# Mutating a minibinder against an ArsR family transcriptional regulator

The target was an ArsR family transcriptional regulator.

Target sequence: MNQSFQDFETEGRRLGILRILSRRSQFTTNEYSLNDELKGAYAHHISRDKLHGDIAWLEEQGLVIAQQPRAGWIVTLTSRGADCAEGLANVPGVAKPRPGA

Starting binder: MSEEEDLDLLHYFYSGVQKGLDIRKNARLLWNLLYGYYKAGGNSQFVKEFLEGVQKILEKRYGKESEEVKDHKKVAKKLMKVIKKLEQ

Predicted structure:
């Protein structure tokens, strides 16, 4: 089946999440700060539920660890997630970063 | 060039647009990437939705009545007309 544009956007957004985390202190941030940067720097305007879906999917792949307190999720990049963010690992469902970007 | 390589280039381009790439200066590249994707076996619905996605980004950044949006709409309409004729 040919790739849908929804899948294309989701793959790009997932990479965006990994790259945002890779630039944060201790590779960690909360879902609100993450969503703010996705909106501001990546033009991804998504619901909280959609962001939670992306985070859960990334955790299932071993790319992040999500702590889910009621006040807001806390997301930490794993070593494999950092490799994926840099293009050192190829994970189907995550867009490939541009070399050197 | 394979469909997978074309999708990688489209990811690079789309990310650029999200980060403020000058769409007017890169209209030819946009055309070449999407046309190349289509010729490599990509589907026309993806091309249409990609163009709409770029339009939404430009509208939020520059406004719906901006020259950036107006120019993009002209390019998008022309490209879709070409692709639809090829499908007939």
């Amino acid at each position: 089946m040919n790739q849908s544009f929804q899948d294309f956007e989701t793959e790009g957004r997932r990479l965006g999440i990994l790259r945002i985390l890779s630039r944060r202190s201790q590779f960690t941030t909360n879902e609100y700060s993450l969503n703010d940067e996705l909106k501001g720097a990546y033009a991804h305007h998504i619901s909280r539920d959609k962001l939670h879906g992306d985070i859960a999917w990334l955790e299932e792949q071993g790319l992040v660890i999500a702590q889910q307190p009621r006040a807001g999720w806390i997301v930490t990049l794993t070593s494999r997630g950092a490799d994926c963010a840099e293009g050192l690992a190829n994970v189907p469902g995550v867009a490939k970063p541009r070399p050197g970007a | 060039m394979s469909e997978e390589e074309d999708l990688d280039l489209l990811h690079y381009f789309y990310s650029g647009v999200q980060k403020g790439l000058d769409i007017r200066k890169n209209a030819r590249l946009l055309w070449n990437l999407l046309y190349g994707y289509y010729k490599a076996g990509g589907n026309s619905q993806f091309v249409k939705e990609f163009l709409e996605g770029v339009q939404k980004i430009l509208e939020k950044r520059y406004g719906k009545e901006s020259e950036e949006v107006k120019d993009h709409k002209k390019v998008a309409k022309k490209l879709m007309k070409v692709i639809k004729k090829l499908e007939q």

All structures and effects described here are computed predictions, and none has been checked at the bench.

## The binder's first helix

Mutating binder leucine 9 to glutamate was predicted to improve binding. The leucine had no consistent contact with the target, while the glutamate just reached target Arg98. A negative charge near that arginine may have helped, although no salt bridge appeared. Binder Glu3 also gained contact with target Met1, including a hydrogen bond to its backbone, so the benefit may have been partly indirect. This design became the current lead.

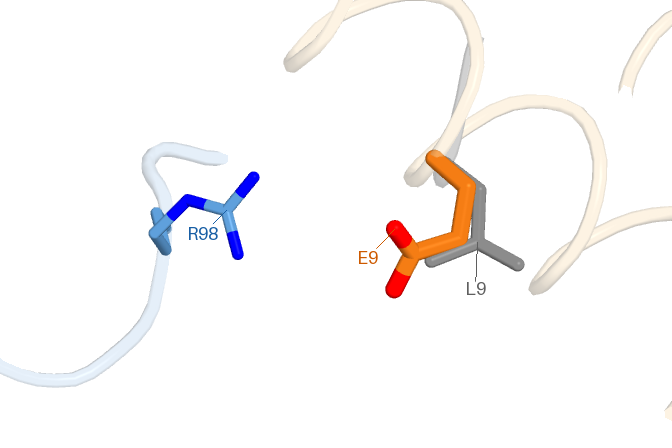
Leucine 9 to glutamate beside target Arg98, with the old side chain in gray, the new one in orange and the target in blue. Throughout, dashed lines are the polar contacts of just the one model drawn; the text follows the consensus of the predictions, so the two can differ.

On that background, leucine 7 to tyrosine was predicted to be helpful. Leucine had only brushed target Gln3 and Phe8. Tyrosine rested against both, reached target Glu11, and hydrogen bonded to Gln3 and Glu11. An aromatic ring with a polar tip probably suited this mix of greasy and polar neighbors. The current lead now carried Tyr7 and Glu9.

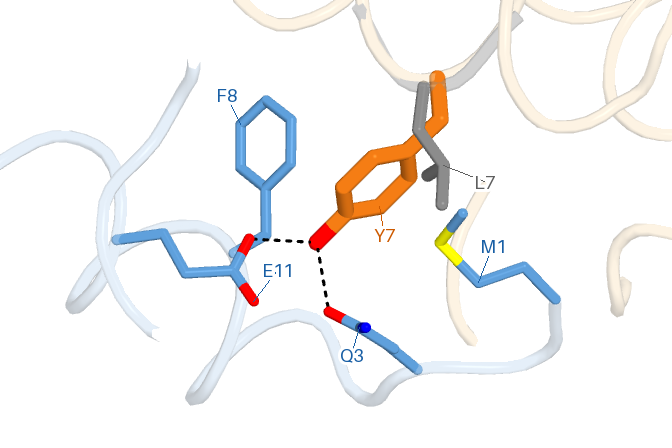
Leucine 7 to tyrosine, with target Met1, Gln3, Phe8 and Glu11.

Changing tyrosine 12 to glutamate was predicted to impair binding, and the current lead stayed. The tyrosine had lain against target Pro97 and Arg98 and hydrogen bonded to the Pro97 backbone; glutamate kept only the Arg98 contact. The salt bridge from binder Glu4 to target Lys96 also disappeared, as did the contact between binder Ile57 and target Ala43. Complementary charge was apparently no substitute for the ring and its hydroxyl.

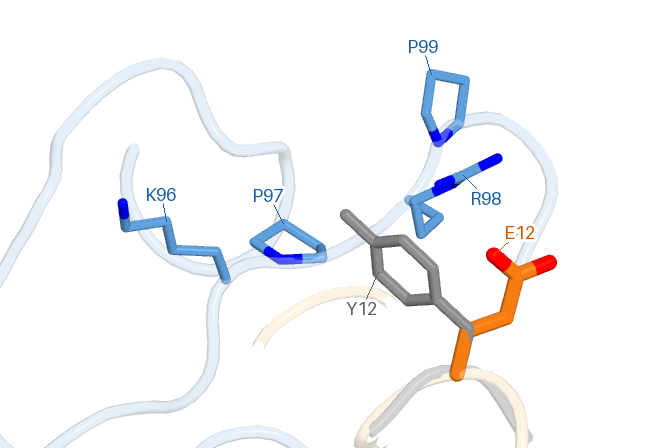
Tyrosine 12 to glutamate, with target Lys96, Pro97, Arg98 and Pro99.

The design with tyrosine 14 to leucine was predicted to have impaired binding and was dropped. Tyrosine had covered target Phe5 and Phe8 while hydrogen bonding to target Glu9, whereas leucine merely grazed Phe8. Being hydrophobic seemed insufficient here without tyrosine's reach and polar end.

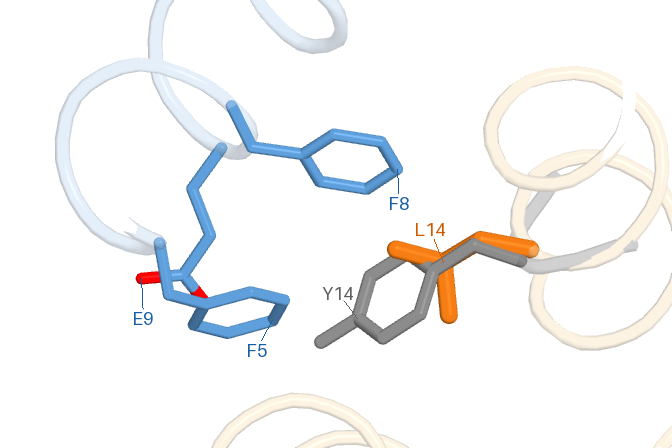
Tyrosine 14 to leucine, with target Phe5, Phe8 and Glu9.

## The first and third helices

Phenylalanine 46 to methionine was predicted to be very harmful and was not kept. From the binder's third helix, phenylalanine had sat against target Ser4, Phe5 and Phe8. The mutant could not be placed reliably on the target, leaving no new contacts to interpret. Plausibly, a flexible chain could not reproduce the fit of a flat, rigid ring.

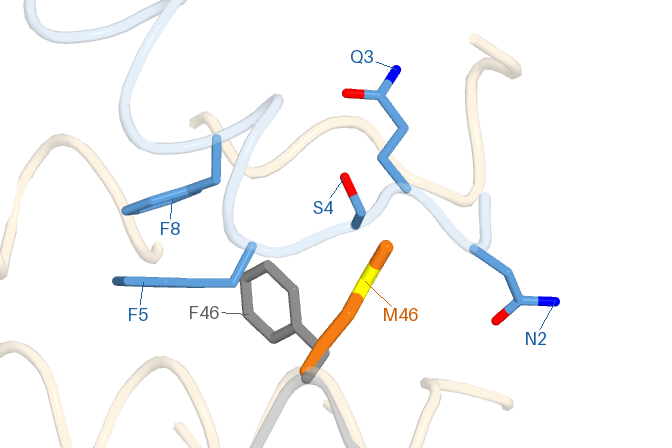
Phenylalanine 46 to methionine, overlaid on the earlier design's pose near target Ser4, Phe5 and Phe8.

For binder glutamate 9 to proline, the prediction was severely impaired binding, so Glu9 stayed. No dependable model of the complex emerged, which the loss of a faint contact with target Arg98 would hardly explain. Proline lacks the backbone hydrogen used in helical hydrogen bonding, and it probably distorted the first helix, which carried much of the interface.

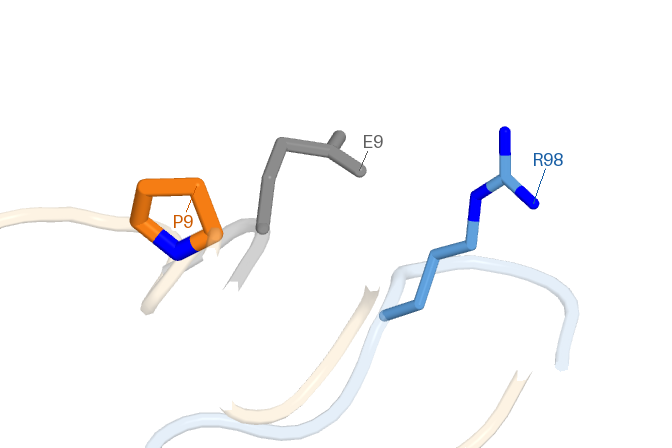
Glutamate 9 to proline, with target Arg98.

Together, tyrosine 7 to valine and isoleucine 57 to leucine were predicted to impair binding. Valine still met target Phe8 but lost tyrosine's contacts and hydrogen bonds with target Gln3 and Glu11. In the third helix, leucine touched target Ala43 more lightly than isoleucine had. Either loss could have mattered, and neither mutation was carried forward.

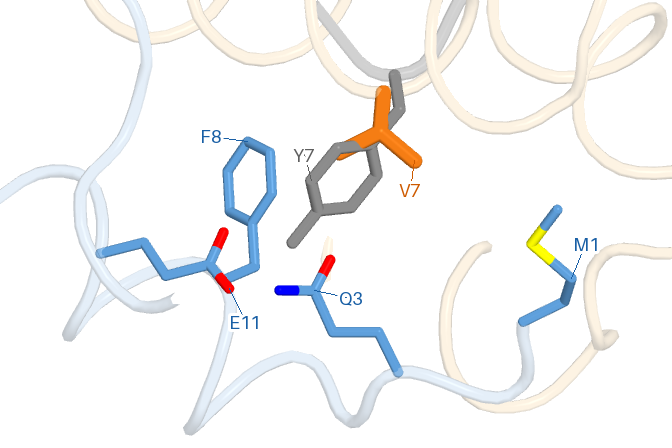
Tyrosine 7 to valine, with target Met1, Gln3, Phe8 and Glu11.

Pairing glutamate 3 to arginine with phenylalanine 46 to histidine was predicted to do great harm, and the current lead stood. Binder Glu3 had contacted target Met1, and binder Phe46 had met target Ser4, Phe5 and Phe8, but the mutant's placement was too uncertain for comparison. A smaller, more polar ring might have suited those phenylalanines poorly, though this design could not separate the mutations' effects.

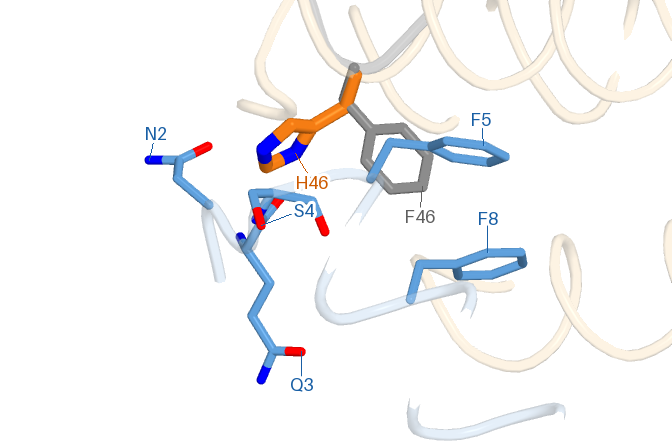
Phenylalanine 46 to histidine, overlaid on the earlier design's pose near target Ser4, Phe5 and Phe8.

## The third helix and the loop before it

Asparagine 43 to glutamine was predicted to be harmless, but brought no clear gain and was left out. The asparagine, in a binder loop, had skimmed target Asn2 and Gln3, and the longer glutamine hydrogen bonded to Asn2. A hydrogen bond between loops may earn little once lost flexibility and displaced water are paid for.

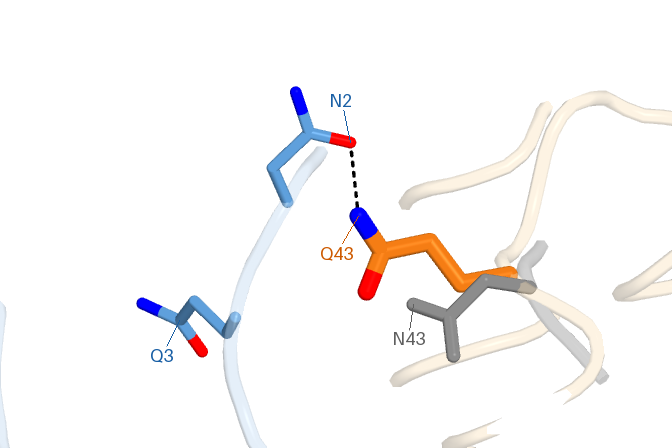
Asparagine 43 to glutamine, with target Asn2 and Gln3.

Predicted binding hardly moved with phenylalanine 50 to tyrosine. Both rings lay against target Phe5 and Phe8, suggesting that the ring did the work and the hydroxyl was simply accommodated. The current lead kept Phe50.

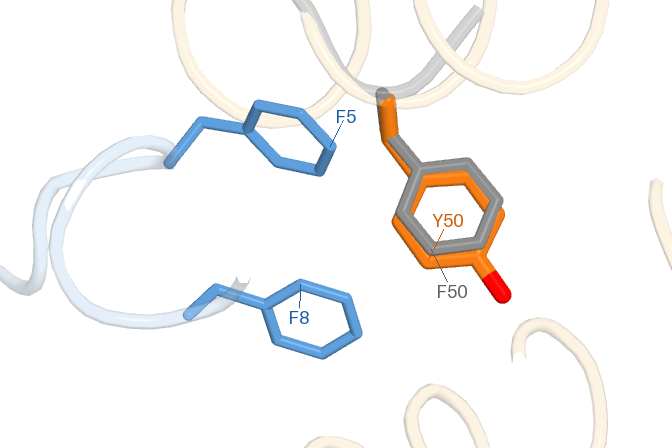
Phenylalanine 50 to tyrosine, with target Phe5 and Phe8.

## The ends of the first helix and the second helix

The combination of glutamate 3 to arginine and glutamine 18 to serine was predicted to be neutral and was not adopted. Arginine contacted target Met1, as glutamate had. Serine preserved the contact with target Tyr42 and the hydrogen bond to its backbone, but gave up target Ala43 and His44, including a hydrogen bond to the histidine. Unless the mutations offset each other, those contacts were dispensable. The tolerance of Arg3 here also made His46 the likelier cause of the earlier pair's poor result.

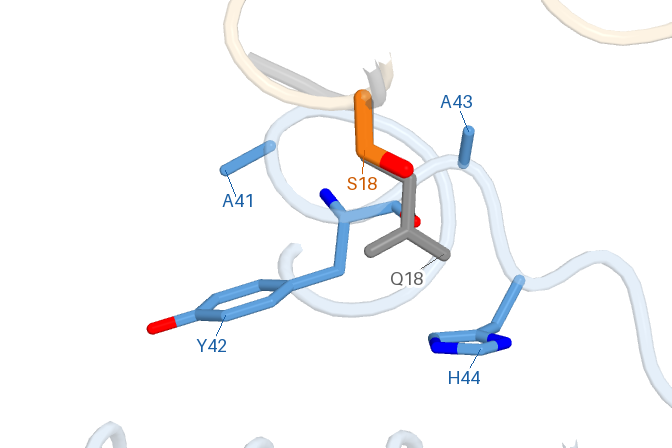
Glutamine 18 to serine, with target Ala41, Tyr42, Ala43 and His44.

Isoleucine 23 to valine was predicted to be harmless. Neither side chain, in the binder's second helix, made lasting contact with the target, and the fold seemingly tolerated the smaller residue. The current lead was unchanged.

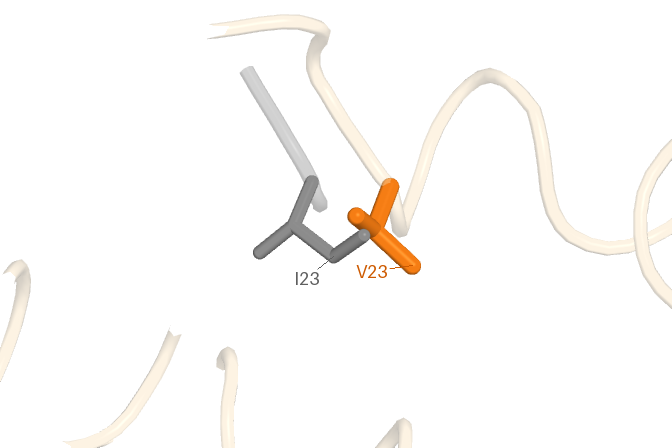
Isoleucine 23 to valine, with no target residue near enough to draw.

## Around target Phe8

Mutating phenylalanine 46 to tyrosine was predicted to impair binding sharply, so Phe46 remained. The original ring had fitted against target Ser4, Phe5 and Phe8, but the mutant gave no trustworthy bound arrangement. The hydroxyl may have lacked room or a partner. Taken with the methionine and histidine designs, this suggested that position 46 needed both the shape and the nonpolar character of phenylalanine, even though position 50 had accepted tyrosine.

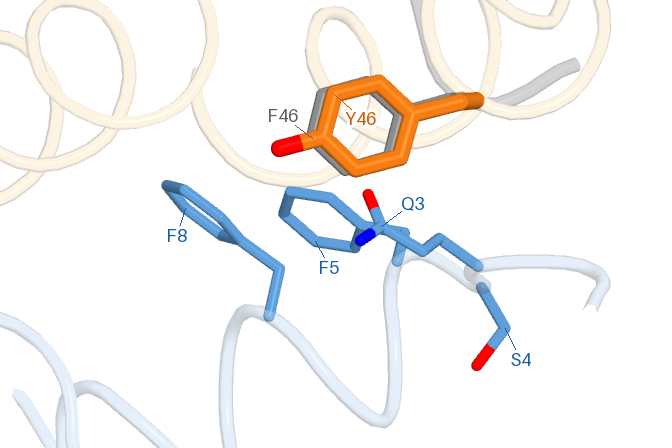
Phenylalanine 46 to tyrosine, overlaid on the earlier design's pose near target Gln3, Ser4, Phe5 and Phe8.

Histidine 11 to leucine was predicted to be highly harmful and was discarded. Leucine retained the contacts with target Phe8 and Ala95 but lost histidine's contact and hydrogen bond with target Glu11. Binder Tyr7 also stopped resting against that glutamate. Depriving the target's carboxylate of a polar partner, while disturbing the neighboring tyrosine, could explain the size of the loss.

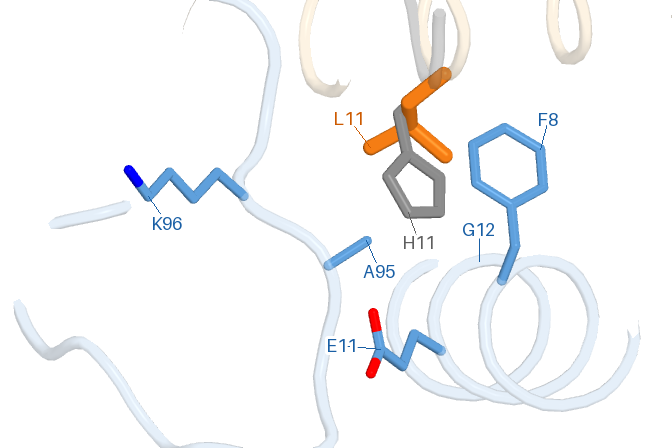
Histidine 11 to leucine, with target Phe8, Glu11, Gly12, Ala95 and Lys96.

## The rim of the interface and beyond

With lysine 60 to asparagine, binding was predicted to stay about the same. The lysine, in the third helix, had leaned on target His45, which the shorter asparagine scarcely reached. That contact appeared to contribute little, and the current lead retained Lys60.

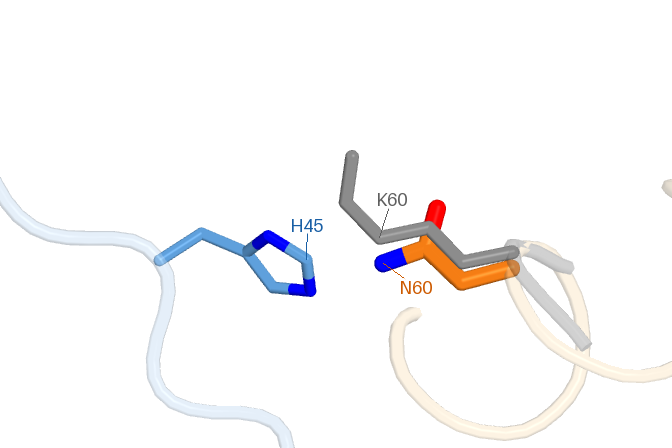
Lysine 60 to asparagine, with target His45.

Glycine 41 to serine together with valine 75 to leucine was predicted to improve binding, and both joined the current lead. In the second helix, serine made a glancing contact with target Asn2, where glycine had made no consistent one. Position 75, in the fourth helix, engaged the target with neither residue. These contacts did not explain the gain. Both new residues favor helices more than those they replaced and may have steadied the binder, but neither was tried alone.

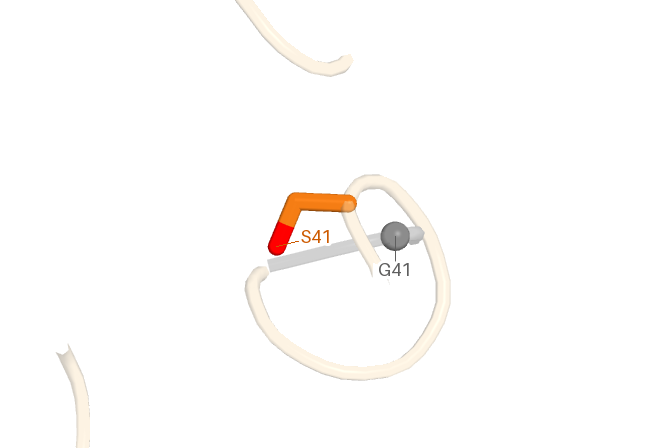
Glycine 41 to serine, with no target residue near enough to draw.

## What the target wants from a binder

The best design overall combined leucine 7 to tyrosine, leucine 9 to glutamate, glycine 41 to serine and valine 75 to leucine. It was predicted to bind far better than the starting binder, with a confidently modelled interface.

Final binder: MSEEEDYDELHYFYSGVQKGLDIRKNARLLWNLLYGYYKASGNSQFVKEFLEGVQKILEKRYGKESEEVKDHKKLAKKLMKVIKKLEQ

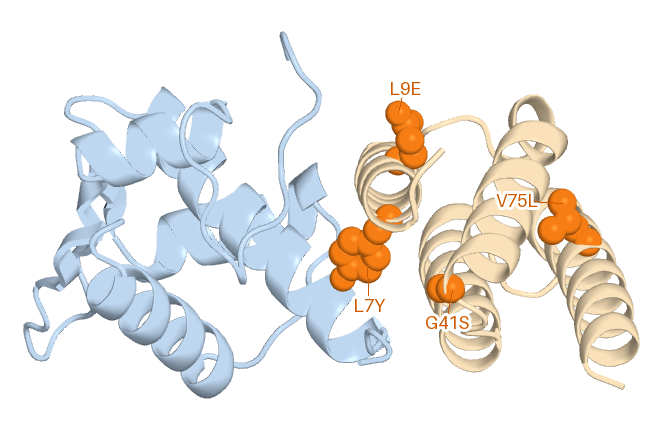
The final complex, with the target in pale blue, the binder in pale orange and the side chains that differ from the start as orange spheres.

The predictions favored aromatic rings around target Phe5 and Phe8: phenylalanine at binder position 46, phenylalanine or tyrosine at 50, and tyrosine at 14, which also hydrogen bonded to target Glu9. They likewise favored other side chains that combined close contact with hydrogen bonding, namely binder Tyr7 and His11 at target Glu11, and binder Tyr12 at target Pro97. Glutamate was preferred at binder position 9, near target Arg98, and Ser41 and Leu75 were favored as a pair. Binder Glu4 and Asp8 formed salt bridges with target Lys96, but were never varied.

Binder positions 3, 18, 23, 43 and 60 looked more forgiving, at least for the residues tried. The predictions argued against replacing binder Phe46, putting proline in the first helix, trading the interface tyrosines for smaller side chains, or facing target Glu11 with a purely nonpolar residue.